# Minibinder variants against nematode VPS51

The target was vacuolar protein sorting-associated protein 51 homolog, from Nematoda.

Target sequence: MWNERVHYDIRADFTKISVKICLKTFLEVVRLRTYSKFGLQQLQIDCHYLQLFLWGFVVDESLILNLLDGVFSSAVQRCVAPQLMEPTLVSLVCERE

Starting binder: SNKEDYLLILQFRLSQIAPNIARKLVEKIGEKASEEEVEKIAEEFRNLSLEERIELIKKLAKKYGVEVSDEEVEKMKKRVERMKQ

Predicted structure:
């Protein structure tokens, strides 16, 4: 087994652990806040971007979806007058297509 | 209300794969579906792979009267493929 394959496997494990910790920390921060409409829209952009950015670093697709879903659901519940940014605008901002 | 919250969460989930139809589909679901139906739809999404979510979006669009062109289906597939890279 050559060093390149072993090195890649170890790196993937560290990245997965770091992403999980980062997302769980993010969820805990979200639980501590109350959100204005604009704060919720900023979180909407952040969650959409994090899903796109982190996908390539994580083997467990459902982990990313479930954690970010939990983050956003918590924020909606903690927002007084929730209103989302238009989906196409969020896509345009986050997805350089 | 709980229904409005579930509809916003559903819009967020639809936007990940089908941003071009997400608002219209959520509007149609909100007009016709009960709170319990919306909650069930949102939970059903949660348990699906990205490819399975495309099929659910197509099913929901047909059920609630939202047109989805072959071009839009292809865009959904490309978006999912990009997420997996």
């Amino acid at each position: 087994m050559w060093n390149e394959r072993v090195h890649y496997d170890i790196r993937a494990d560290f990245t997965k652990i770091s992403v999980k910790i980062c997302l769980k920390t993010f969820l805990e921060v979200v639980r501590l806040r109350t959100y204005s409409k604009f704060g919720l829209q900023q979180l909407q952009i952040d969650c959409h971007y994090l899903q796109l950015f982190l996908w390539g670093f994580v083997v467990d697709e459902s982990l990313i979806l479930n954690l970010l879903d939990g983050v956003f659901s918590s924020a909606v519940q903690r927002c007084v007058a929730p209103q989302l940014m238009e989906p196409t605008l969020v896509s345009l901002v986050c997805e350089r297509e | 209300s709980n229904k409005e919250d579930y509809l916003l969460i559903l819009q967020f989930r639809l936007s990940q794969i089908a941003p071009n139809i997400a608002r219209k589909l959520v509007e149609k679901i909100g007009e016709k579906a009960s709170e319990e139906e919306v909650e069930k739809i949102a939970e059903e999404f949660r348990n699906l792979s990205l490819e399975e979510r495309i099929e659910l979006i197509k099913k929901l669009a047909k059920k609630y009267g939202v047109e989805v062109s072959d071009e839009e289906v292809e865009k959904m597939k490309k978006r999912v493929e990009r997420m997996k890279q």

All structures and binding effects described here came from prediction, and none from laboratory measurement.

## Binder helix 1 and its neighbours

The first variant was S15L+R79E+K84N. In the starting binder, the initial parent, S15 on helix 1 lay against target P87. On helix 5, R79 hydrogen-bonded to target S91 and paired with target E95, while K84 grazed target W55 and E61. Swapping in these edits gave a far weaker predicted binder, with no reliable placement on the target. Leucine may have crowded target P87, or E79 may have repelled target E95.

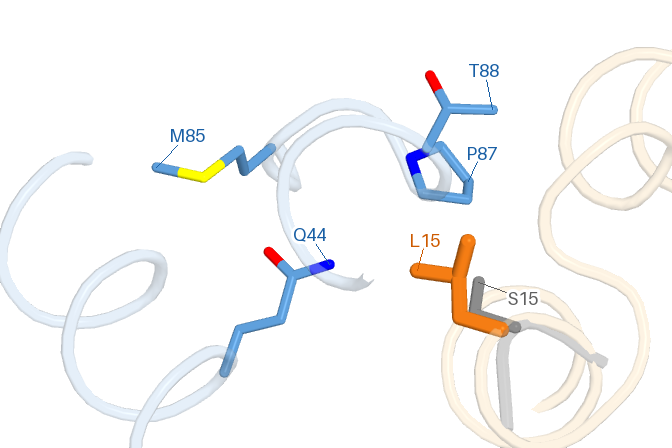
S15L near target Q44, M85, P87 and T88, overlaid on the parent's pose, with the old side chain gray, the new one orange and target residues blue. In every panel, a dashed line is a polar contact in that particular model; only those that persist from model to model count as bonds in the text.

In D5K+Q16N+N20E, D5 had rested on target V76, Q16 had hydrogen-bonded to target Q51, and loop residue N20 had skimmed target T88. Predicted binding improved, and this variant became the parent. K5 added contact with target P82 and hydrogen bonds to the backbone of target Q77 and C79. N16 bonded to target H48 and Q51, while E20 stayed peripheral. Lysine's reach toward backbone carbonyls plausibly helped, though its contribution was not isolated.

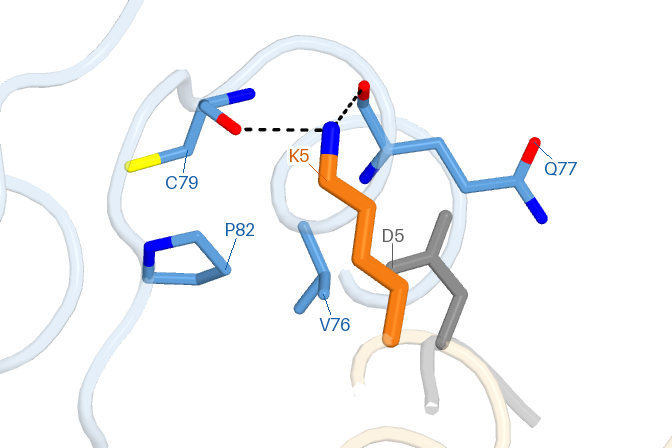
D5K with target V76, Q77, C79 and P82.

E4P+F12Y+I17V altered helix 1, where F12 had packed against target C47, Q51 and F72 and the other two residues had no persistent contact. The model ranked it above the parent, and all three edits were retained. Y12 met target Q44, D69 and F72, while P4 and V17 stayed clear. Tyrosine may have suited the site's polar rim, and proline is often well tolerated at the start of a helix.

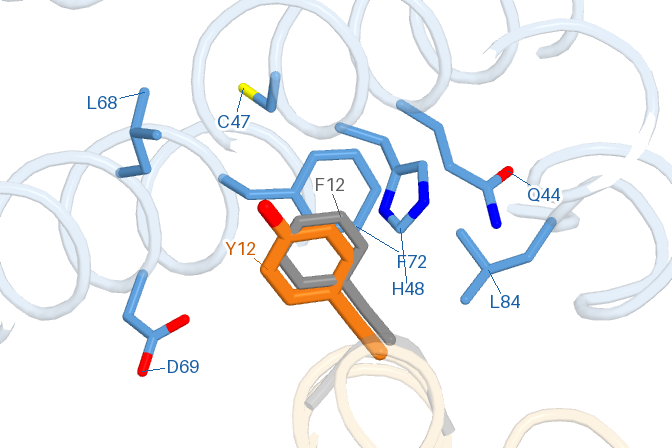
F12Y with target Q44, C47, H48, L68, D69, F72 and L84.

Q11N+R13D+R23Q replaced Q11, which touched target P87, and two arginines. R13 had formed a salt bridge with target D69 and a hydrogen bond with target S73, and R23 on helix 2 had paired with target E86. Once these edits were in, predicted affinity was far lower, and no dependable complex emerged. Removing both positive charges, and placing an aspartate near target D69, probably spoiled the electrostatic match.

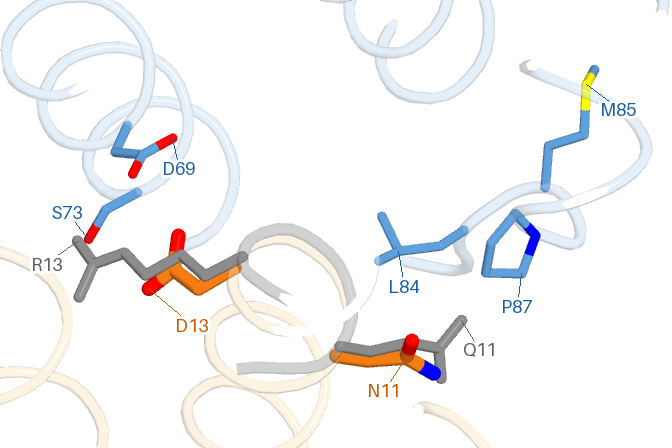
R13D and Q11N with target D69, S73, L84, M85 and P87.

R13K+L50D changed the same partner of target D69 and S73, along with L50 on helix 4, which had leaned on target W55 and L65. The substitutions left a much weaker predicted binder that could not be placed with confidence. Lysine kept the charge but lacked arginine's broad hydrogen-bonding group, and aspartate would have brought a charge to a hydrophobic patch. Either could have been responsible.

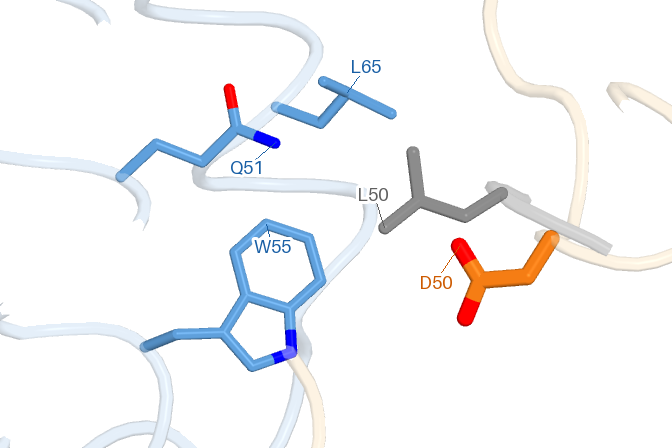
L50D overlaid on the parent's pose, with target Q51, W55 and L65.

For N16H+Q85L, where N16 had hydrogen-bonded to target Q51 and terminal Q85 had no lasting contact, predicted binding stayed about level, so the parent was kept. H16 only brushed target H48 and L65, and L85 remained free. The bond to target Q51 therefore appeared dispensable.

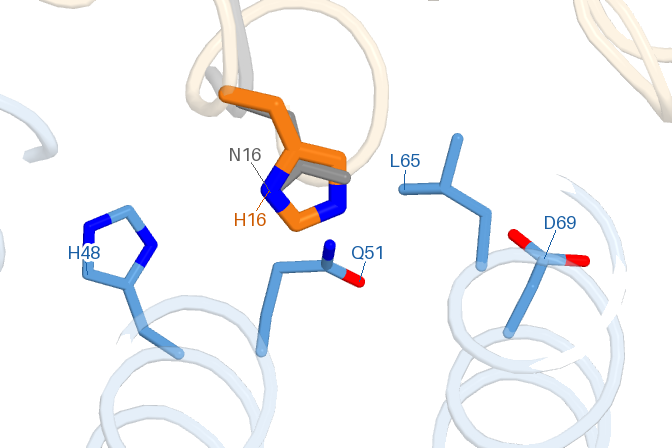
N16H with target H48, Q51, L65 and D69.

K5E+R53I+M83F spanned three helices. K5 had engaged target V76, Q77, C79 and P82, R53 on helix 4 had touched target L65 and paired with target D69, and M83 on helix 5 had met target L52. The variant fell below the parent in predicted binding. F83 gained contacts with target W55 and E95, but E5 lacked lysine's backbone hydrogen bonds and I53 lost the salt bridge. Those polar losses may have outweighed the added packing.

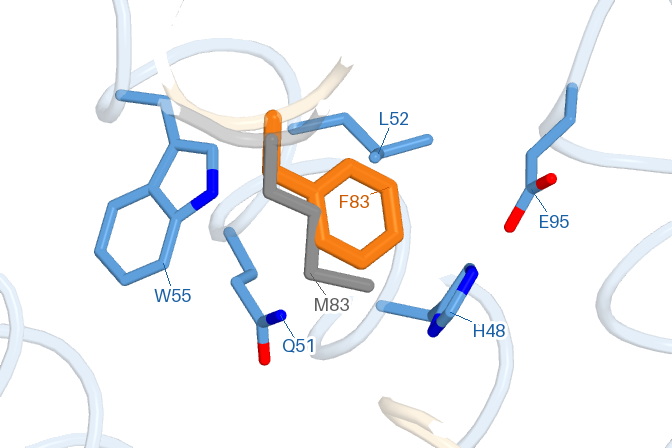
M83F with target H48, Q51, L52, W55 and E95.

## Around target F72 and the P82 loop

L8A shortened a helix 1 side chain that had rested on target P82 and L84. With this edit in place, predicted affinity was higher, and it was carried forward. A8 kept both contacts and binder M83 met target W55, although hydrogen bonds to target C79 and Q51 disappeared. The contacts did not clearly explain the gain, but a methyl group may have let the helix sit more comfortably against the target loop.

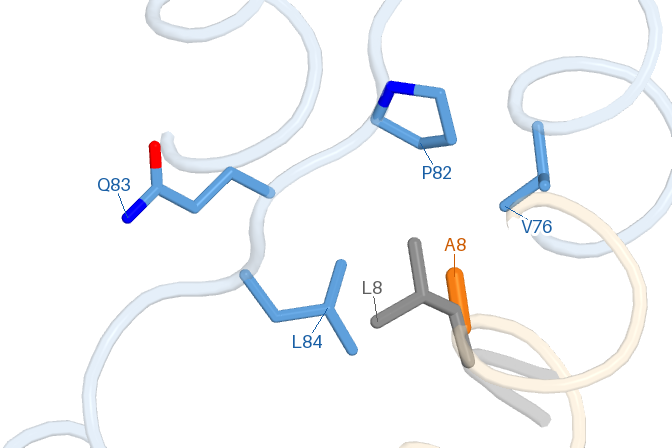
L8A with target V76, P82, Q83 and L84.

Before K5T+Y12W+R53K, K5 had touched target V76 and bonded to the backbone of target Q77, Y12 had contacted target C47 and F72, and R53 had lain on target L65. Introducing the edits weakened predicted binding. T5 kept its packing without the hydrogen bond, W12 met target Q44 and F72, and K53 had no stable contact. The losses at positions 5 and 53 offered a possible cause, but the tryptophan could not be judged separately.

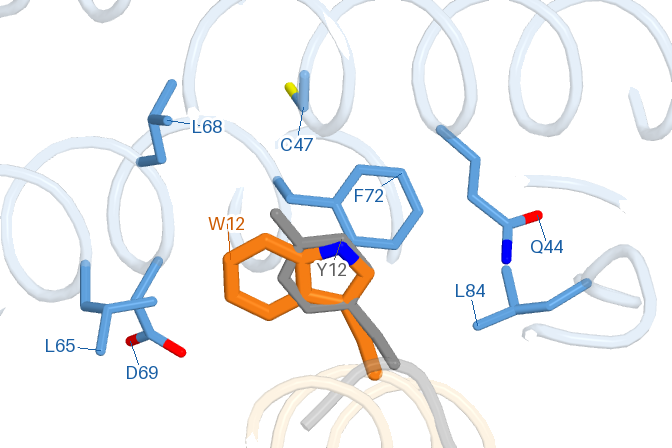
Y12W with target Q44, C47, L65, L68, D69, F72 and L84.

As for Q11W+R23K, in which Q11 had touched target L84 and P87 and R23 had paired with target E86, predicted binding worsened. K23 preserved the salt bridge and W11 added contact with target E86, yet binder A8 lost target L84 and binder Y12 lost target C47. The bulky indole may have displaced helix 1.

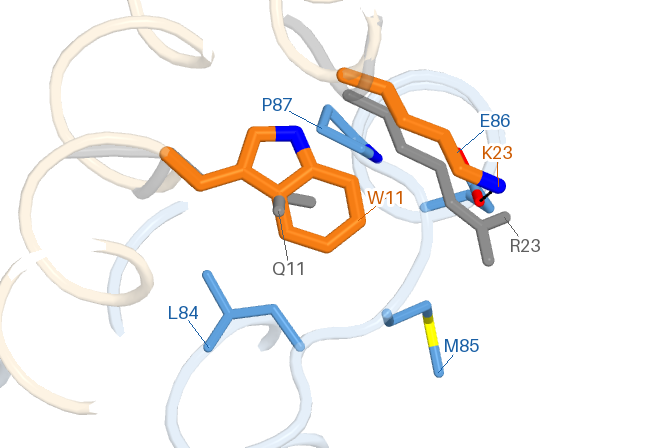
Q11W and R23K with target L84, M85, E86 and P87.

Y6D replaced a helix 1 tyrosine that only skimmed target Q77. The model rated it roughly equal to the parent, and it was not adopted. D6 made no persistent contact, consistent with a position at the margin of the interface.

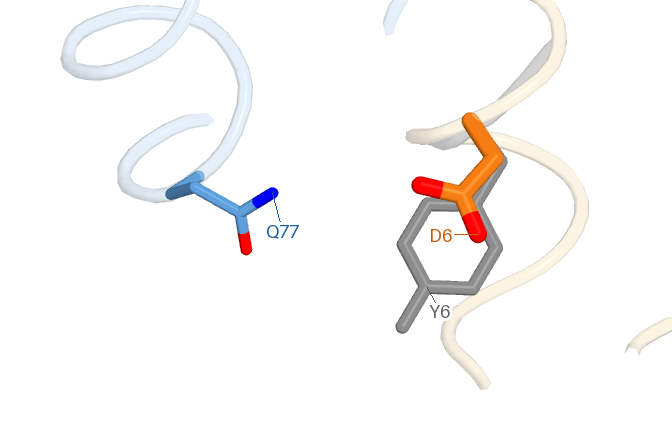
Y6D with target Q77.

In Y12W+S15A, Y12 had packed against target C47 and F72, and S15 against target P87. With both edits present, predicted affinity rose, and this variant became the parent. W12 spanned target Q44, C47 and F72, A15 stayed on target P87, and binder Q11 gained a hydrogen bond to the backbone of target M85. The larger ring may have filled its site better while alanine favored the helix. Because Y12W had also appeared in a weaker variant, any benefit from it seemed to depend on the accompanying edits.

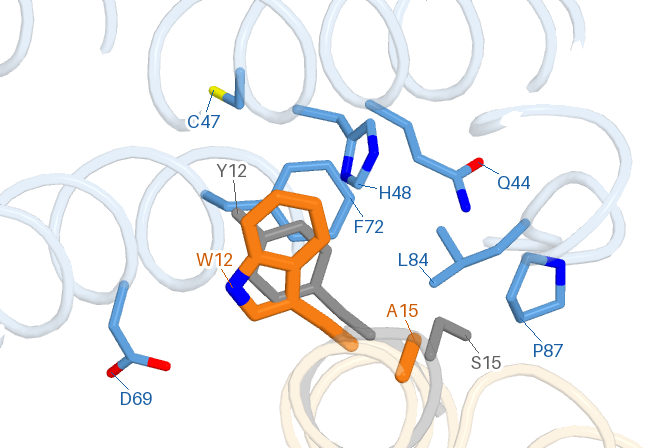
Y12W and S15A with target Q44, C47, H48, D69, F72, L84 and P87.

## Around target D69 and E86

I9H replaced a helix 1 isoleucine seated on target S73 and V76. This swap alone made a far weaker predicted binder. H9 hydrogen-bonded to target D69 and still touched target S73 but left target V76, while binder K5 and A8 lost contact with target P82 and L84, respectively. The new polar bond apparently could not replace the aliphatic packing.

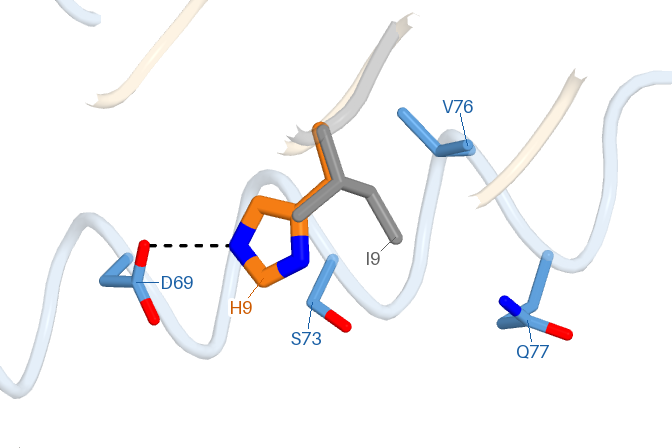
I9H with target D69, S73, V76 and Q77.

For R13F+A22S, R13 had formed the salt bridge with target D69, and A22 on helix 2 had grazed target P87. Predicted binding dropped sharply. F13 lay against target D69 with no charge to offer, S22 remained marginal, and binder K5 and A8 lost target V76. The missing ion pair was the likelier cause.

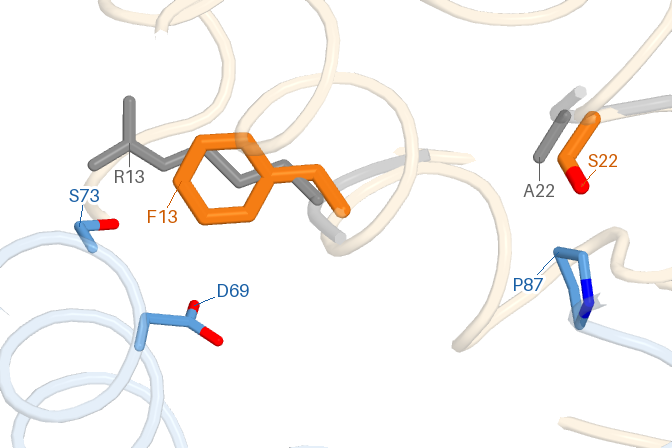
R13F and A22S with target D69, S73 and P87.

Q11K+R23E+V80R changed Q11, which touched target L84 and bonded to the backbone of target M85, and R23, the partner of target E86. V80 on helix 5 had no steady contact. The variant ranked below the parent in the prediction. K11 lay on target L84 and P87 without the hydrogen bond, E23 barely reached target E86 and P87, and R80 brushed target E61. Charge reversal beside target E86 probably contributed.

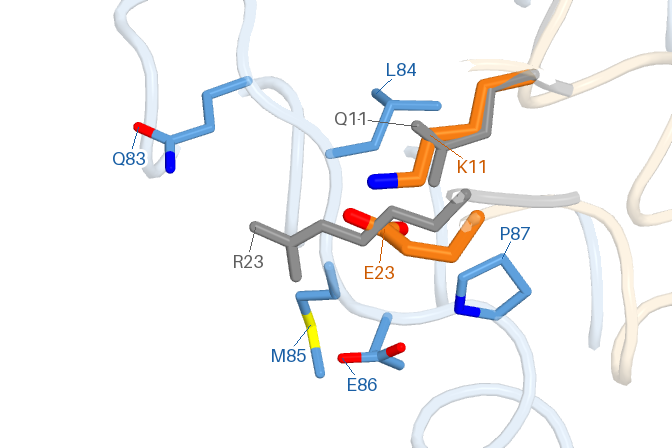
Q11K and R23E with target Q83, L84, M85, E86 and P87.

Before W12F+R13Q+S34D, W12 had covered target Q44, C47 and F72, R13 had paired with target D69, and loop residue S34 had no regular contact. After the edits, predicted affinity was far lower. F12 no longer reached target Q44, Q13 scarcely touched target D69, and D34 stayed away from the target. The smaller ring and the lost salt bridge may both have mattered.

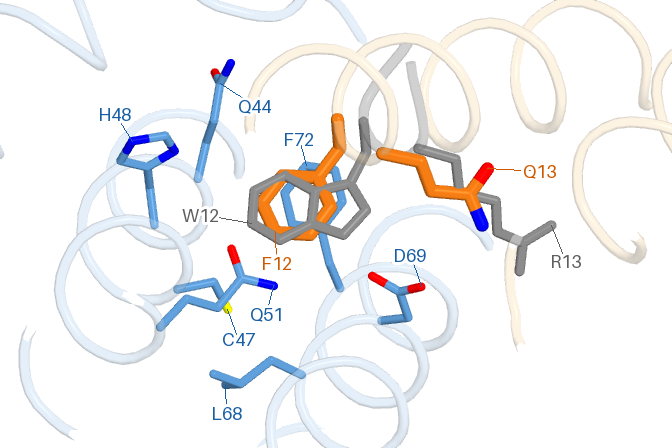
W12F and R13Q with target Q44, C47, H48, Q51, L68, D69 and F72.

## The interface as a whole

The best design was the Y12W+S15A variant, which differed from the start by E4P+D5K+L8A+F12W+S15A+Q16N+I17V+N20E. Its interface was modelled confidently, and its predicted binding was far better than that of the starting binder.

Final binder: SNKPKYLAILQWRLANVAPEIARKLVEKIGEKASEEEVEKIAEEFRNLSLEERIELIKKLAKKYGVEVSDEEVEKMKKRVERMKQ

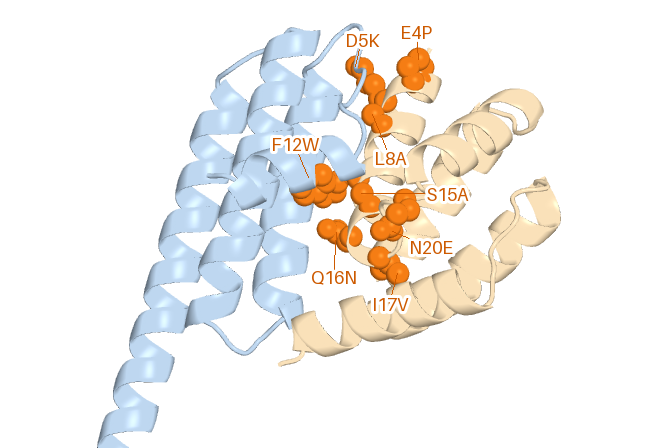
The final complex, with the target pale blue, the binder pale orange and side chains that differ from the start as orange spheres.

The predictions favored an interface carried by binder helix 1. Single edits supported a small residue at position 8 against target P82 and L84, and isoleucine over histidine at position 9 against target S73 and V76. Combined edits pointed to a large aromatic at position 12 against target C47 and F72, a small residue at 15 against target P87, lysine at 5 for the backbone of target Q77, and glutamine at 11 for the backbone of target M85.

The predictions also favored arginine at binder positions 13 and 23, opposite target D69 and E86. Every variant that replaced R13 fared far worse and every one that replaced R23 lost ground, although all carried other edits. Hydrophobic L50 and M83 added support at target L65 and W55, while binder positions 6, 16 and 85 tolerated the changes tried. Features the predictions suggested avoiding were acidic residues at binder positions 5, 13, 23, 50 and 79, extra bulk at 8, 11 and 15, and a polar ring at 9.